# Fitting a nanobody to a patch of small hydrophobic residues and exposed charges

This site poses a problem of mixed chemistry. Its helices offer alanine, valine and proline, small nonpolar residues that give a binder little to grip, and around them lie a glutamate and several arginines. A binder has to cover the nonpolar surface while accommodating charges of both signs.

The target is a stress-response A/B barrel domain-containing protein from Microbacterium, and the binder is a nanobody. All structures and effects on binding come from computation, not from experiment.

Target sequence: MAIRHIVLFQLAASDPETRAAHAAEAKERLEALVGVVPGLLELTVSRNAAYEGENHDIVLDALFPDLAALEAYQVHPAHVEAARFVGSVRSGRAAIDLEV

Starting nanobody: QVQLVESGGGLVQAGGSLRLSCVVSGSISRYSLYGWYRQAPGKQRELVAAISPGGFIGYVDSVKGRFTISKDNAKKTVYLQMNSLKPEDTADYFCNLFNPFEVGGDVWGQGTQVTVSS

This is the structural model for those sequences.
């Protein structure tokens, strides 16, 4: 059963230019994982377009062929480094994993 | 409060083996990844290996097939077995706990030095 992995992040910076720069870097680091992490079929990172301050700031949307591939992704060295960057700039996280 | 203490470093000739240990004291989140990182002089700290709570393992390509990460949950200890060591493996090695679900969920040990002589 394929898994769609969706993660919302709140970014910590209060300055809009810094927050936008962090969002862009998160996008670059995370989207670069496609073709590097085995089993990662799709990954996009997008900016929130409305209700700034209420909504989360960015969304990660990734597709895996099964749960095992999602779990392997979590410990893949390239992902660990990207996750460490995101962790350094985020203030909040919410996630859901869907069978598709 | 979580603390990490590494041991097992030392001087070894190329081709030799070392086993690093990292003893964890305190509470460990069930979501934390355990990792081994290394830092050579003048270089950035780099991930070497990671193991998830569920036992999934990742290695960087440069150590794949030579290094093995493992853990003993009863002893709260994480190991790095390093075989076929090369001079390029010379570095300070650091144990890490990383909780990706929490802000500031990162804990580091003080490190243990590994020197591989040619």
């Amino acid at each position: 059963m394929a898994i769609r992995h969706i993660v919302l992040f709140q970014l910590a910076a209060s300055d809009p230019e810094t927050r936008a720069a962090h969002a862009a870097e998160a996008k670059e680091r995370l989207e670069a994982l496609v073709g590097v992490v085995p089993g990662l079929l799709e990954l996009t990172v997008s900016r929130n377009a409305a209700y700034e301050g209420e909504n989360h700031d960015i969304v990660l949307d990734a597709l895996f062929p099964d749960l095992a591939a999602l779990e392997a992704y979590q410990v893949h060295p390239a992902h660990v480094e990207a996750a460490r960057f995101v962790g350094s700039v985020r203030s909040g996280r919410a996630a859901i994993d869907l069978e598709v | 409060q979580v603390q990490l203490v590494e041991s097992g470093g030392g001087l070894v000739q190329a081709g030799g083996s070392l086993r690093l240990s990292c003893v964890v004291s305190g509470s460990i989140s069930r979501y934390s990844l355990y990792g081994w990182y290394r830092q050579a002089p003048g270089k950035q700290r780099e991930l070497v290996a990671a193991i998830s709570p569920g036992g999934f393992i990742g290695y960087v390509d440069s150590v794949k097939g030579r290094f093995t990460i493992s853990k003993d949950n009863a002893k709260k200890t994480v190991y790095l077995q390093m075989n076929s060591l090369k001079p390029e493996d010379t570095a300070d090695y650091f144990c890490n706990l990383f909780n990706p679900f929490e802000v500031g969920g990162d804990v580091w040990g003080q490190g243990t030095q590994v020197t591989v002589s040619s």

Numbering is sequential along each chain and follows no antibody scheme. At the start, the binder's CDR2 residue Phe56 lies on the target's helical Ala68, Glu71 and Ala72, while framework Leu47 and Val60 cover target Pro77. The binder's Tyr37, Phe98, Asp106 and Trp108 gather around target Arg84, and CDR3 reaches on to target Arg90, Ser91 and Arg93. Each design is compared with the working design, the best so far, and every mutation is in the binder.

## Gly54 to Lys and Phe101 to Arg

Gly54 to Lys with Phe101 to Arg is expected to improve binding. In CDR2, Gly54 had no lasting contact, whereas lysine forms a salt bridge with target Glu71. In CDR3, Arg101 lies against target Arg93 as phenylalanine did, but brings like charges together. Binder Phe56 also gains target Val75. The salt bridge is the likelier source of the gain, though neither mutation is isolated. This becomes the working design.

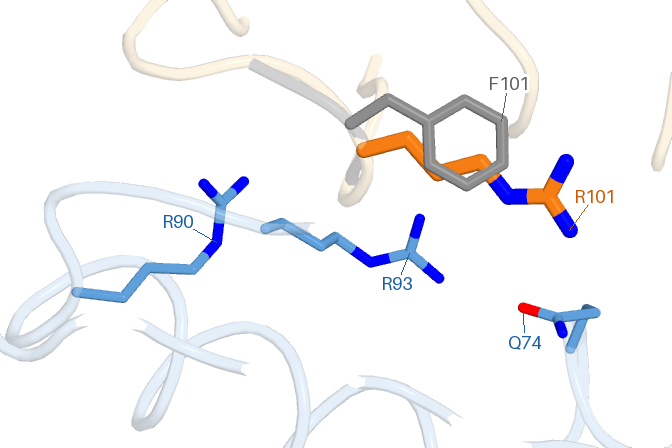
Phe101 to Arg near target Gln74, Arg90 and Arg93, with the old side chain gray, the new one orange and target residues blue. These views use one predicted model apiece and draw its polar contacts as dashes; the text follows the consensus of the predictions, so the two can differ.

## Tyr59 to Trp and Phe98 to Glu

For Tyr59 to Trp with Phe98 to Glu, the predicted verdict is strongly unfavorable. CDR2's Tyr59 only grazed target Pro77, and CDR3's Phe98 rested on target Arg84. Glutamate might seem a natural partner for arginine, but it gives up the aromatic face. No reliable complex emerges, so contacts cannot tell us which mutation is responsible.

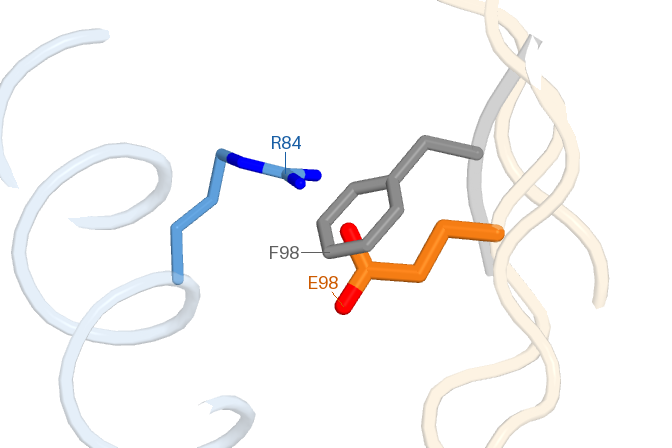
Phe98 to Glu beside target Arg84.

## Ser52 to Ile and Phe56 to Tyr

The affinity of the Ser52 to Ile, Phe56 to Tyr variant is estimated to be lower than the working design's. In CDR2, isoleucine turns a glancing touch on target Val75 into real packing, but the binder's Leu33 loses that same valine. Tyr56 keeps the rest of phenylalanine's footprint while losing target Ala68. Isoleucine may simply displace an existing contact.

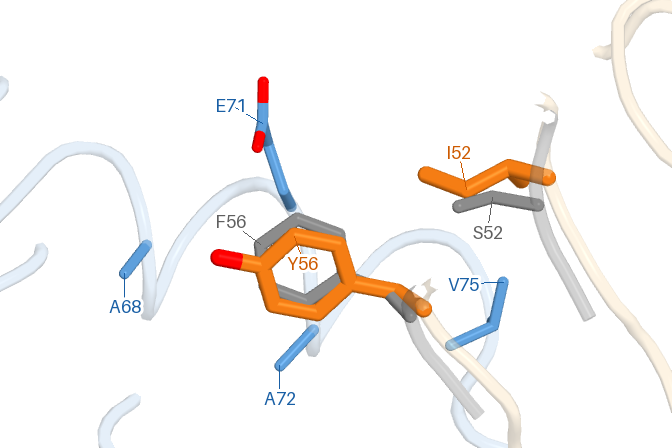
Ser52 to Ile and Phe56 to Tyr with target Ala68, Glu71, Ala72 and Val75.

## Phe56 to Tyr and Asn96 to Asp

Applied to the working design, Phe56 to Tyr with Asn96 to Asp is predicted to be binding-neutral. Tyr56 again loses target Ala68, while in CDR3 Asp96 replaces asparagine's hydrogen bond to target Arg84 with a salt bridge. Either the effects cancel or both are small, which would cast suspicion on Ile52 in the previous design. Neither mutation is kept.

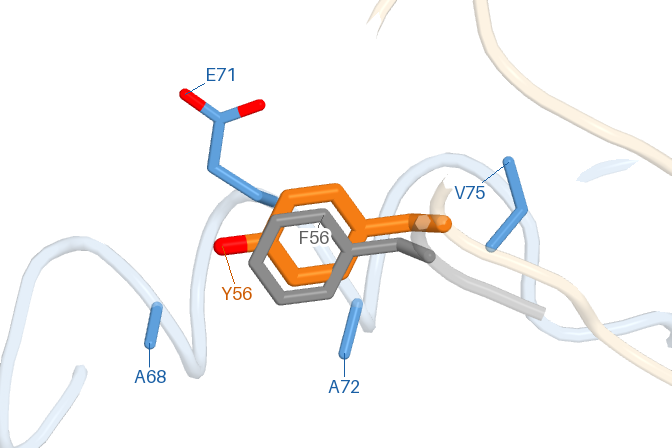
Phe56 to Tyr with target Ala68, Glu71, Ala72 and Val75.

## Pro100 to Leu and Arg101 to Lys

The Pro100 to Leu, Arg101 to Lys variant shows essentially unchanged binding in the model. The backbone hydrogen bond from Pro100 to target Arg90 gives way to light brushing by leucine, and Lys101 only skims target Arg90 and Arg93. Binder Tyr37 also loses its hydrogen bond to target Arg84. The contacts do not explain why this costs so little, and the working design stays.

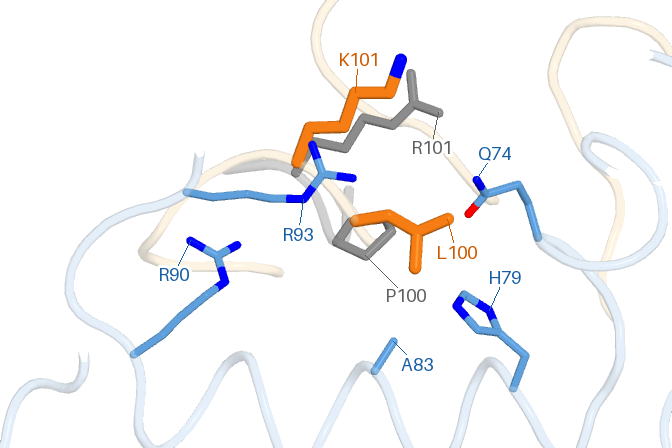
Pro100 to Leu and Arg101 to Lys among target Gln74, His79, Ala83, Arg90 and Arg93.

## Lys54 to Arg and Tyr59 to Trp

Lys54 to Arg with Tyr59 to Trp is expected to weaken binding greatly, and the complex cannot be modelled with confidence. Arginine keeps the charge that paired with target Glu71, so it is the more conservative mutation. Trp59 has now appeared in two such collapses, suggesting that its bulk fits poorly near target Pro77, although it is never tested alone.

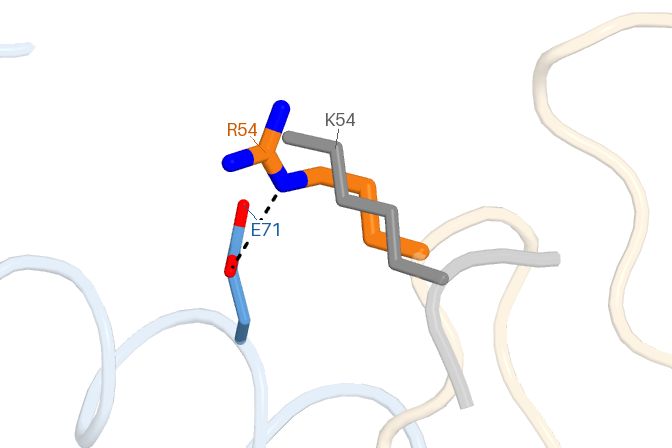
Lys54 to Arg beside target Glu71.

## Ala50 to Trp and Arg101 to Gln

Looking at Ala50 to Trp with Arg101 to Gln, the computed verdict is strongly unfavorable. No trustworthy arrangement remains to inspect. Ala50, in CDR2, lay just within reach of target Val75, where an indole may have no room. Glutamine removes the like charge beside target Arg93 and seems the milder mutation.

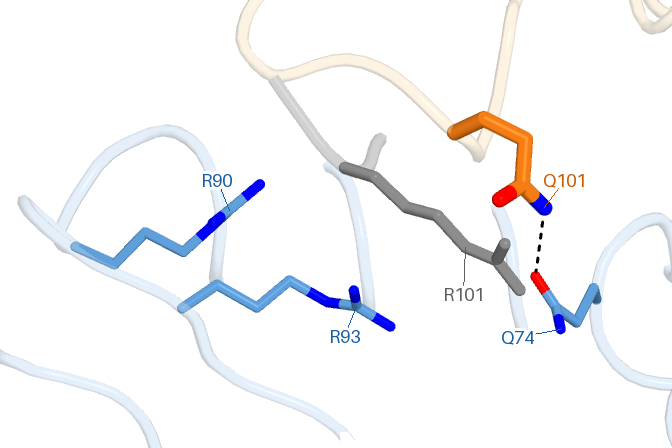
Arg101 to Gln near target Gln74, Arg90 and Arg93.

## Ala50 to Tyr and Phe98 to Ile

With Ala50 to Tyr and Phe98 to Ile, estimated affinity falls below the working design's. Tyr50 presses on target Val75, and Ile98 meets that valine too, leaving target Arg84. The whole nanobody shifts, breaking the links from its Lys54 to target Glu71, Tyr37 to target Arg84 and Leu47 to target Val80. The new contacts apparently do not repay those losses.

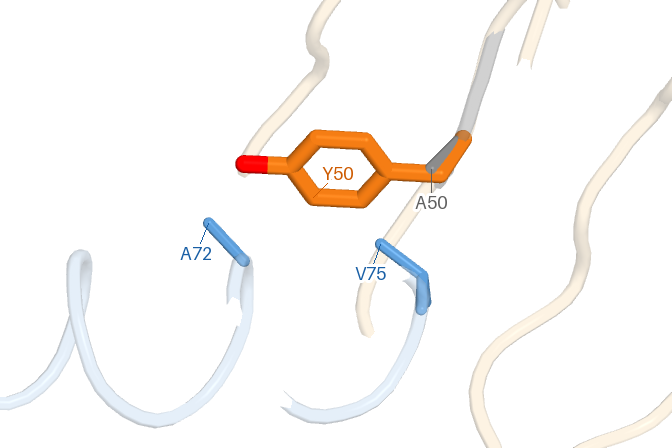
Ala50 to Tyr near target Ala72 and Val75, with the old binder overlaid on the new pose.

## Phe56 to Tyr and Gly58 to Ser

Introducing Phe56 to Tyr and Gly58 to Ser is predicted to disfavor binding. Tyr56 hydrogen-bonds to target Glu71 but leaves Ala68 and Ala72. In CDR2, where glycine hardly met the target, Ser58 bonds to the backbone of Val75 and contacts Pro77, which binder Val60 loses. The added hydrogen bonds, which must compete with water, seem a poor trade for nonpolar contact.

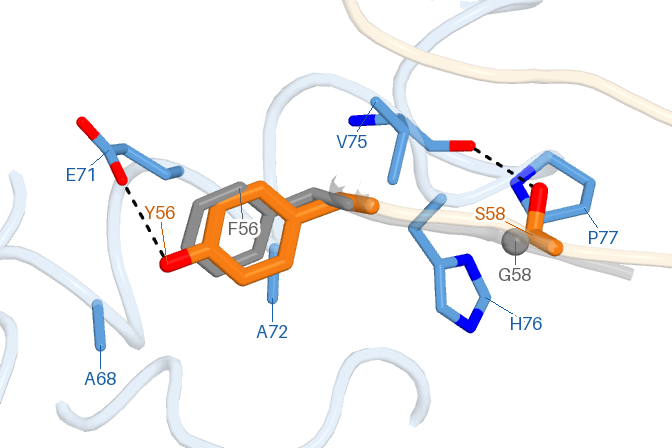
Phe56 to Tyr and Gly58 to Ser along target Ala68, Glu71, Ala72, Val75, His76 and Pro77.

## Tyr59 to Ile and Arg101 to Thr

The Tyr59 to Ile, Arg101 to Thr variant shows about the same predicted binding. Ile59 grazes target Pro77 as tyrosine did, and Thr101 largely withdraws from target Arg93. Binder Asn96 and Phe98 also let go of target Arg84, with no evident net cost. Neither original side chain looks essential, but the working design is retained.

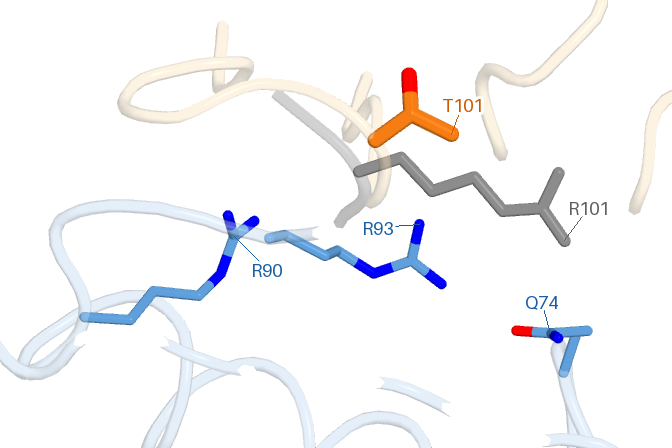
Arg101 to Thr near target Gln74, Arg90 and Arg93.

## Lys54 to Ala and Arg101 to Ile

Lys54 to Ala with Arg101 to Ile is expected to weaken binding. Alanine cannot pair with target Glu71, and the binder's Leu33 and Phe56 lose target Val75 and Ala72, respectively. Ile101 still lies on target Arg93, and its backbone bonds to target Arg90 while that of binder Glu102 lets go. Since position 101 has tolerated lysine and threonine, the missing salt bridge is the probable cause.

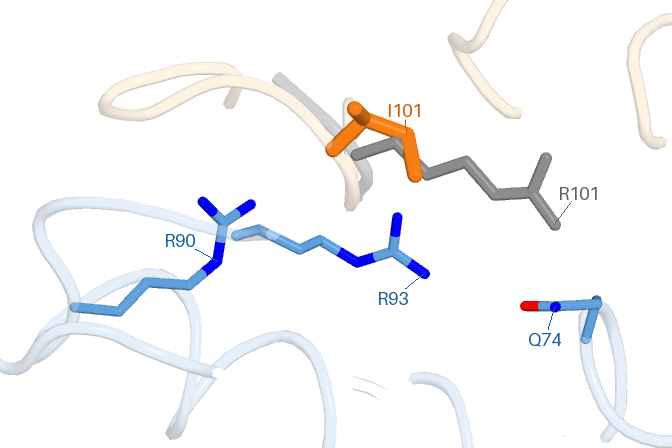
Arg101 to Ile near target Gln74, Arg90 and Arg93.

## Gly58 to Lys and Asn96 to His

For Gly58 to Lys with Asn96 to His, the modelled verdict is strongly unfavorable, with no dependable binding geometry. Lysine puts a long, charged chain where glycine skirted the nonpolar target residues Val75 and Pro77. Histidine may also spoil the hydrogen bond from Asn96 to target Arg84. Either could contribute.

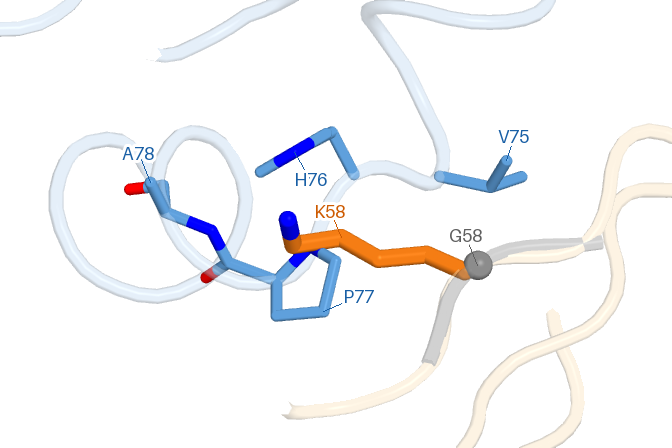
Gly58 to Lys near target Val75, His76, Pro77 and Ala78, with the variant overlaid on the earlier design's pose.

## Gly58 to Val and Arg101 to Met

The affinity of the Gly58 to Val, Arg101 to Met variant is estimated to be far below the working design's. Again the nanobody finds no convincing placement. Methionine should be a modest change beside target Arg93, whereas serine, lysine and valine at 58 have all accompanied losses. That position probably needs glycine's small size or backbone freedom.

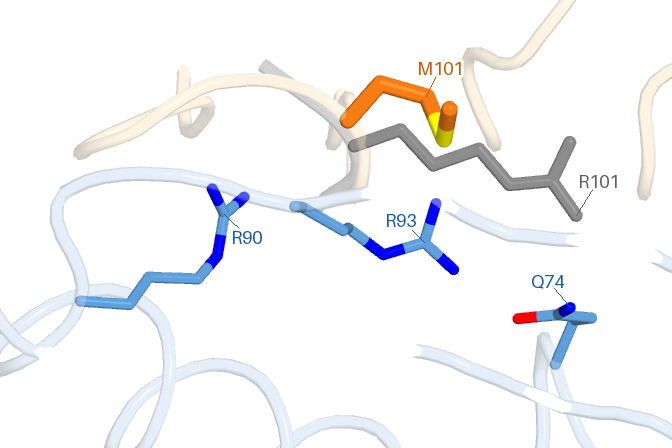
Arg101 to Met near target Gln74, Arg90 and Arg93.

## Ser52 to Tyr and Val103 to Gln

Applied to the working design, Ser52 to Tyr with Val103 to Gln disfavors binding in the prediction. Tyr52 reaches target Pro77 and hydrogen-bonds to Glu81. In CDR3, Gln103 bonds to the backbone of target Arg93, where valine had lightly touched Arg90 and Ser91. But the nanobody moves, and its Leu33 and Leu47 come off target Val75, Pro77 and Val80. Losing that nonpolar cover plausibly outweighs the gains.

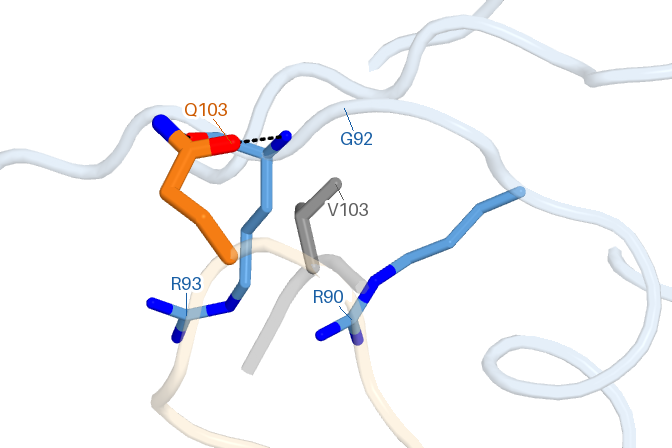
Val103 to Gln near target Arg90, Gly92 and Arg93, with the old binder overlaid on the new pose.

## Asn96 to Val and Phe98 to Leu

The Asn96 to Val, Phe98 to Leu variant shows little change in computed binding. Val96 gives up the hydrogen bond to target Arg84, and Leu98 only brushes that arginine and target Val80. Binder Tyr37 gains a hydrogen bond to target Glu81, perhaps compensating. Asn96 and Phe98 appear replaceable, though both stay in the working design.

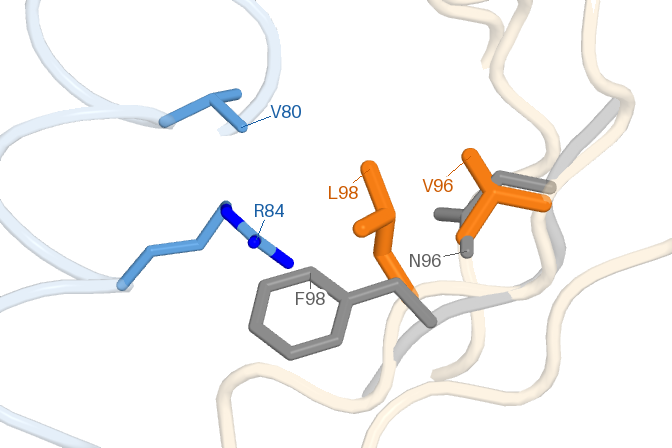
Asn96 to Val and Phe98 to Leu with target Val80 and Arg84.

## Leu33 to Met and Phe98 to Trp

Leu33 to Met with Phe98 to Trp is expected to improve binding greatly. In CDR1, methionine covers target Val75 and Val80 just as leucine did. Trp98 spans target Ala83 as well as Arg84, and a broad, electron-rich indole suits both a methyl group and an arginine. That makes it the likelier contributor, although the mutations arrive together. Despite binder Phe56 losing target Val75 and Arg101 losing target Arg93, this becomes the working design.

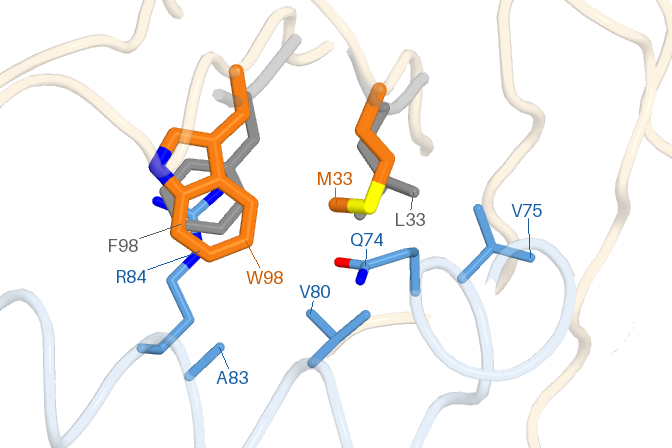
Leu33 to Met and Phe98 to Trp with target Gln74, Val75, Val80, Ala83 and Arg84.

## Met33 to Leu and Val103 to Ile

Looking at Met33 to Leu with Val103 to Ile, the predicted verdict is favorable. The restored leucine holds the same target valines, while Ile103 extends valine's contact with target Ser91 to Arg90 and Gly92, plausibly through its extra carbon. Binder Phe56 regains target Val75, and Arg101 regains target Arg93. Methionine is evidently unnecessary, which strengthens the case for Trp98. Both mutations carry forward.

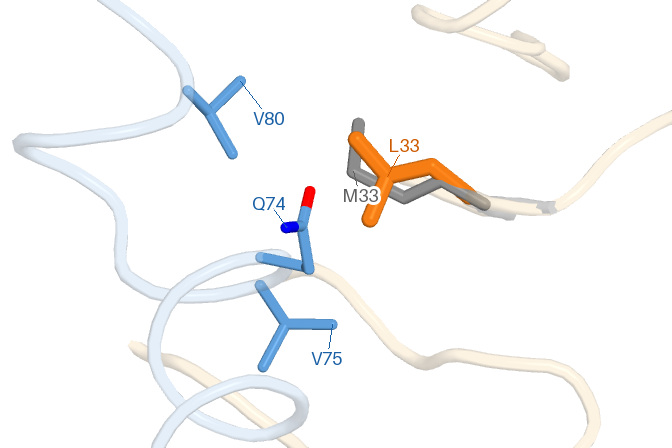
Met33 to Leu with target Gln74, Val75 and Val80.

## Arg101 to Phe and Gly105 to Ile

With Arg101 to Phe and Gly105 to Ile, estimated affinity is close to the working design's. Phe101 keeps target Arg93 and adds Gln74, while position 105 in CDR3 makes no persistent target contact as either residue. Restoring phenylalanine at no apparent cost points again to Lys54 as the source of the first gain. Neither mutation is kept.

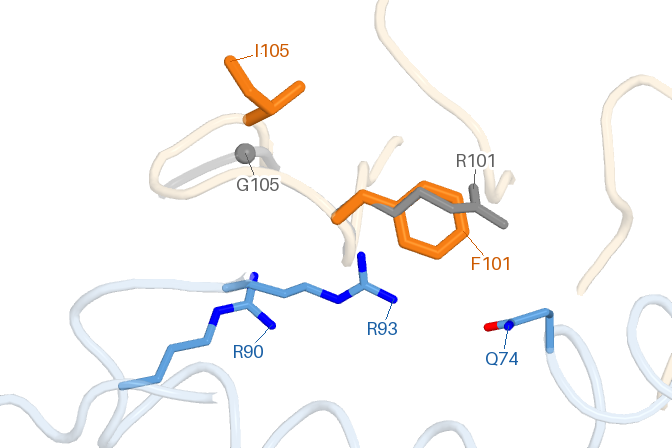
Arg101 to Phe and Gly105 to Ile near target Gln74, Arg90 and Arg93.

## The final design

The best design overall carries Gly54 to Lys, Phe98 to Trp, Phe101 to Arg and Val103 to Ile. Its interface is modelled with confidence, and it is predicted to bind far better than the starting nanobody.

Final nanobody: QVQLVESGGGLVQAGGSLRLSCVVSGSISRYSLYGWYRQAPGKQRELVAAISPKGFIGYVDSVKGRFTISKDNAKKTVYLQMNSLKPEDTADYFCNLWNPREIGGDVWGQGTQVTVSS

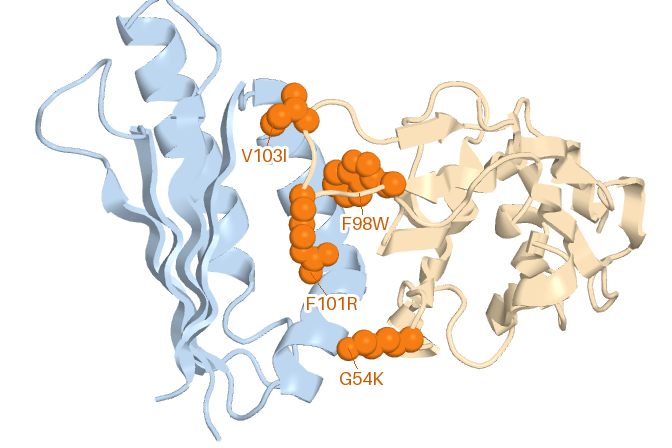
The whole final complex, with the target pale blue, the binder pale orange and side chains that differ from the start as orange spheres.

## What this target wants

The predictions favor nonpolar cover over the helices: binder Leu33 and Leu47 on target Val75, Pro77 and Val80, Val60 on Pro77, and Phe56 along Ala68, Glu71, Ala72 and Val75. Beside this they favor a positive partner for target Glu71, here Lys54. Target Arg84 is best served by a large aromatic, Trp98, with polar support from binder Tyr37, Asp106 and the more replaceable Asn96.

Farther along, they favor an aliphatic side chain, Ile103, against target Arg90, Ser91 and Gly92, with the binder's backbone at 100 and 102 bonding to Arg90. Binder position 101 accepts varied chemistry.

Although these mutations were only tried in pairs, the predictions argue against enlarging the binder's Ala50, Ser52 or Gly58, and against tryptophan at 59. They also disfavor new contacts that come at the price of moving the nanobody off the target's nonpolar patch.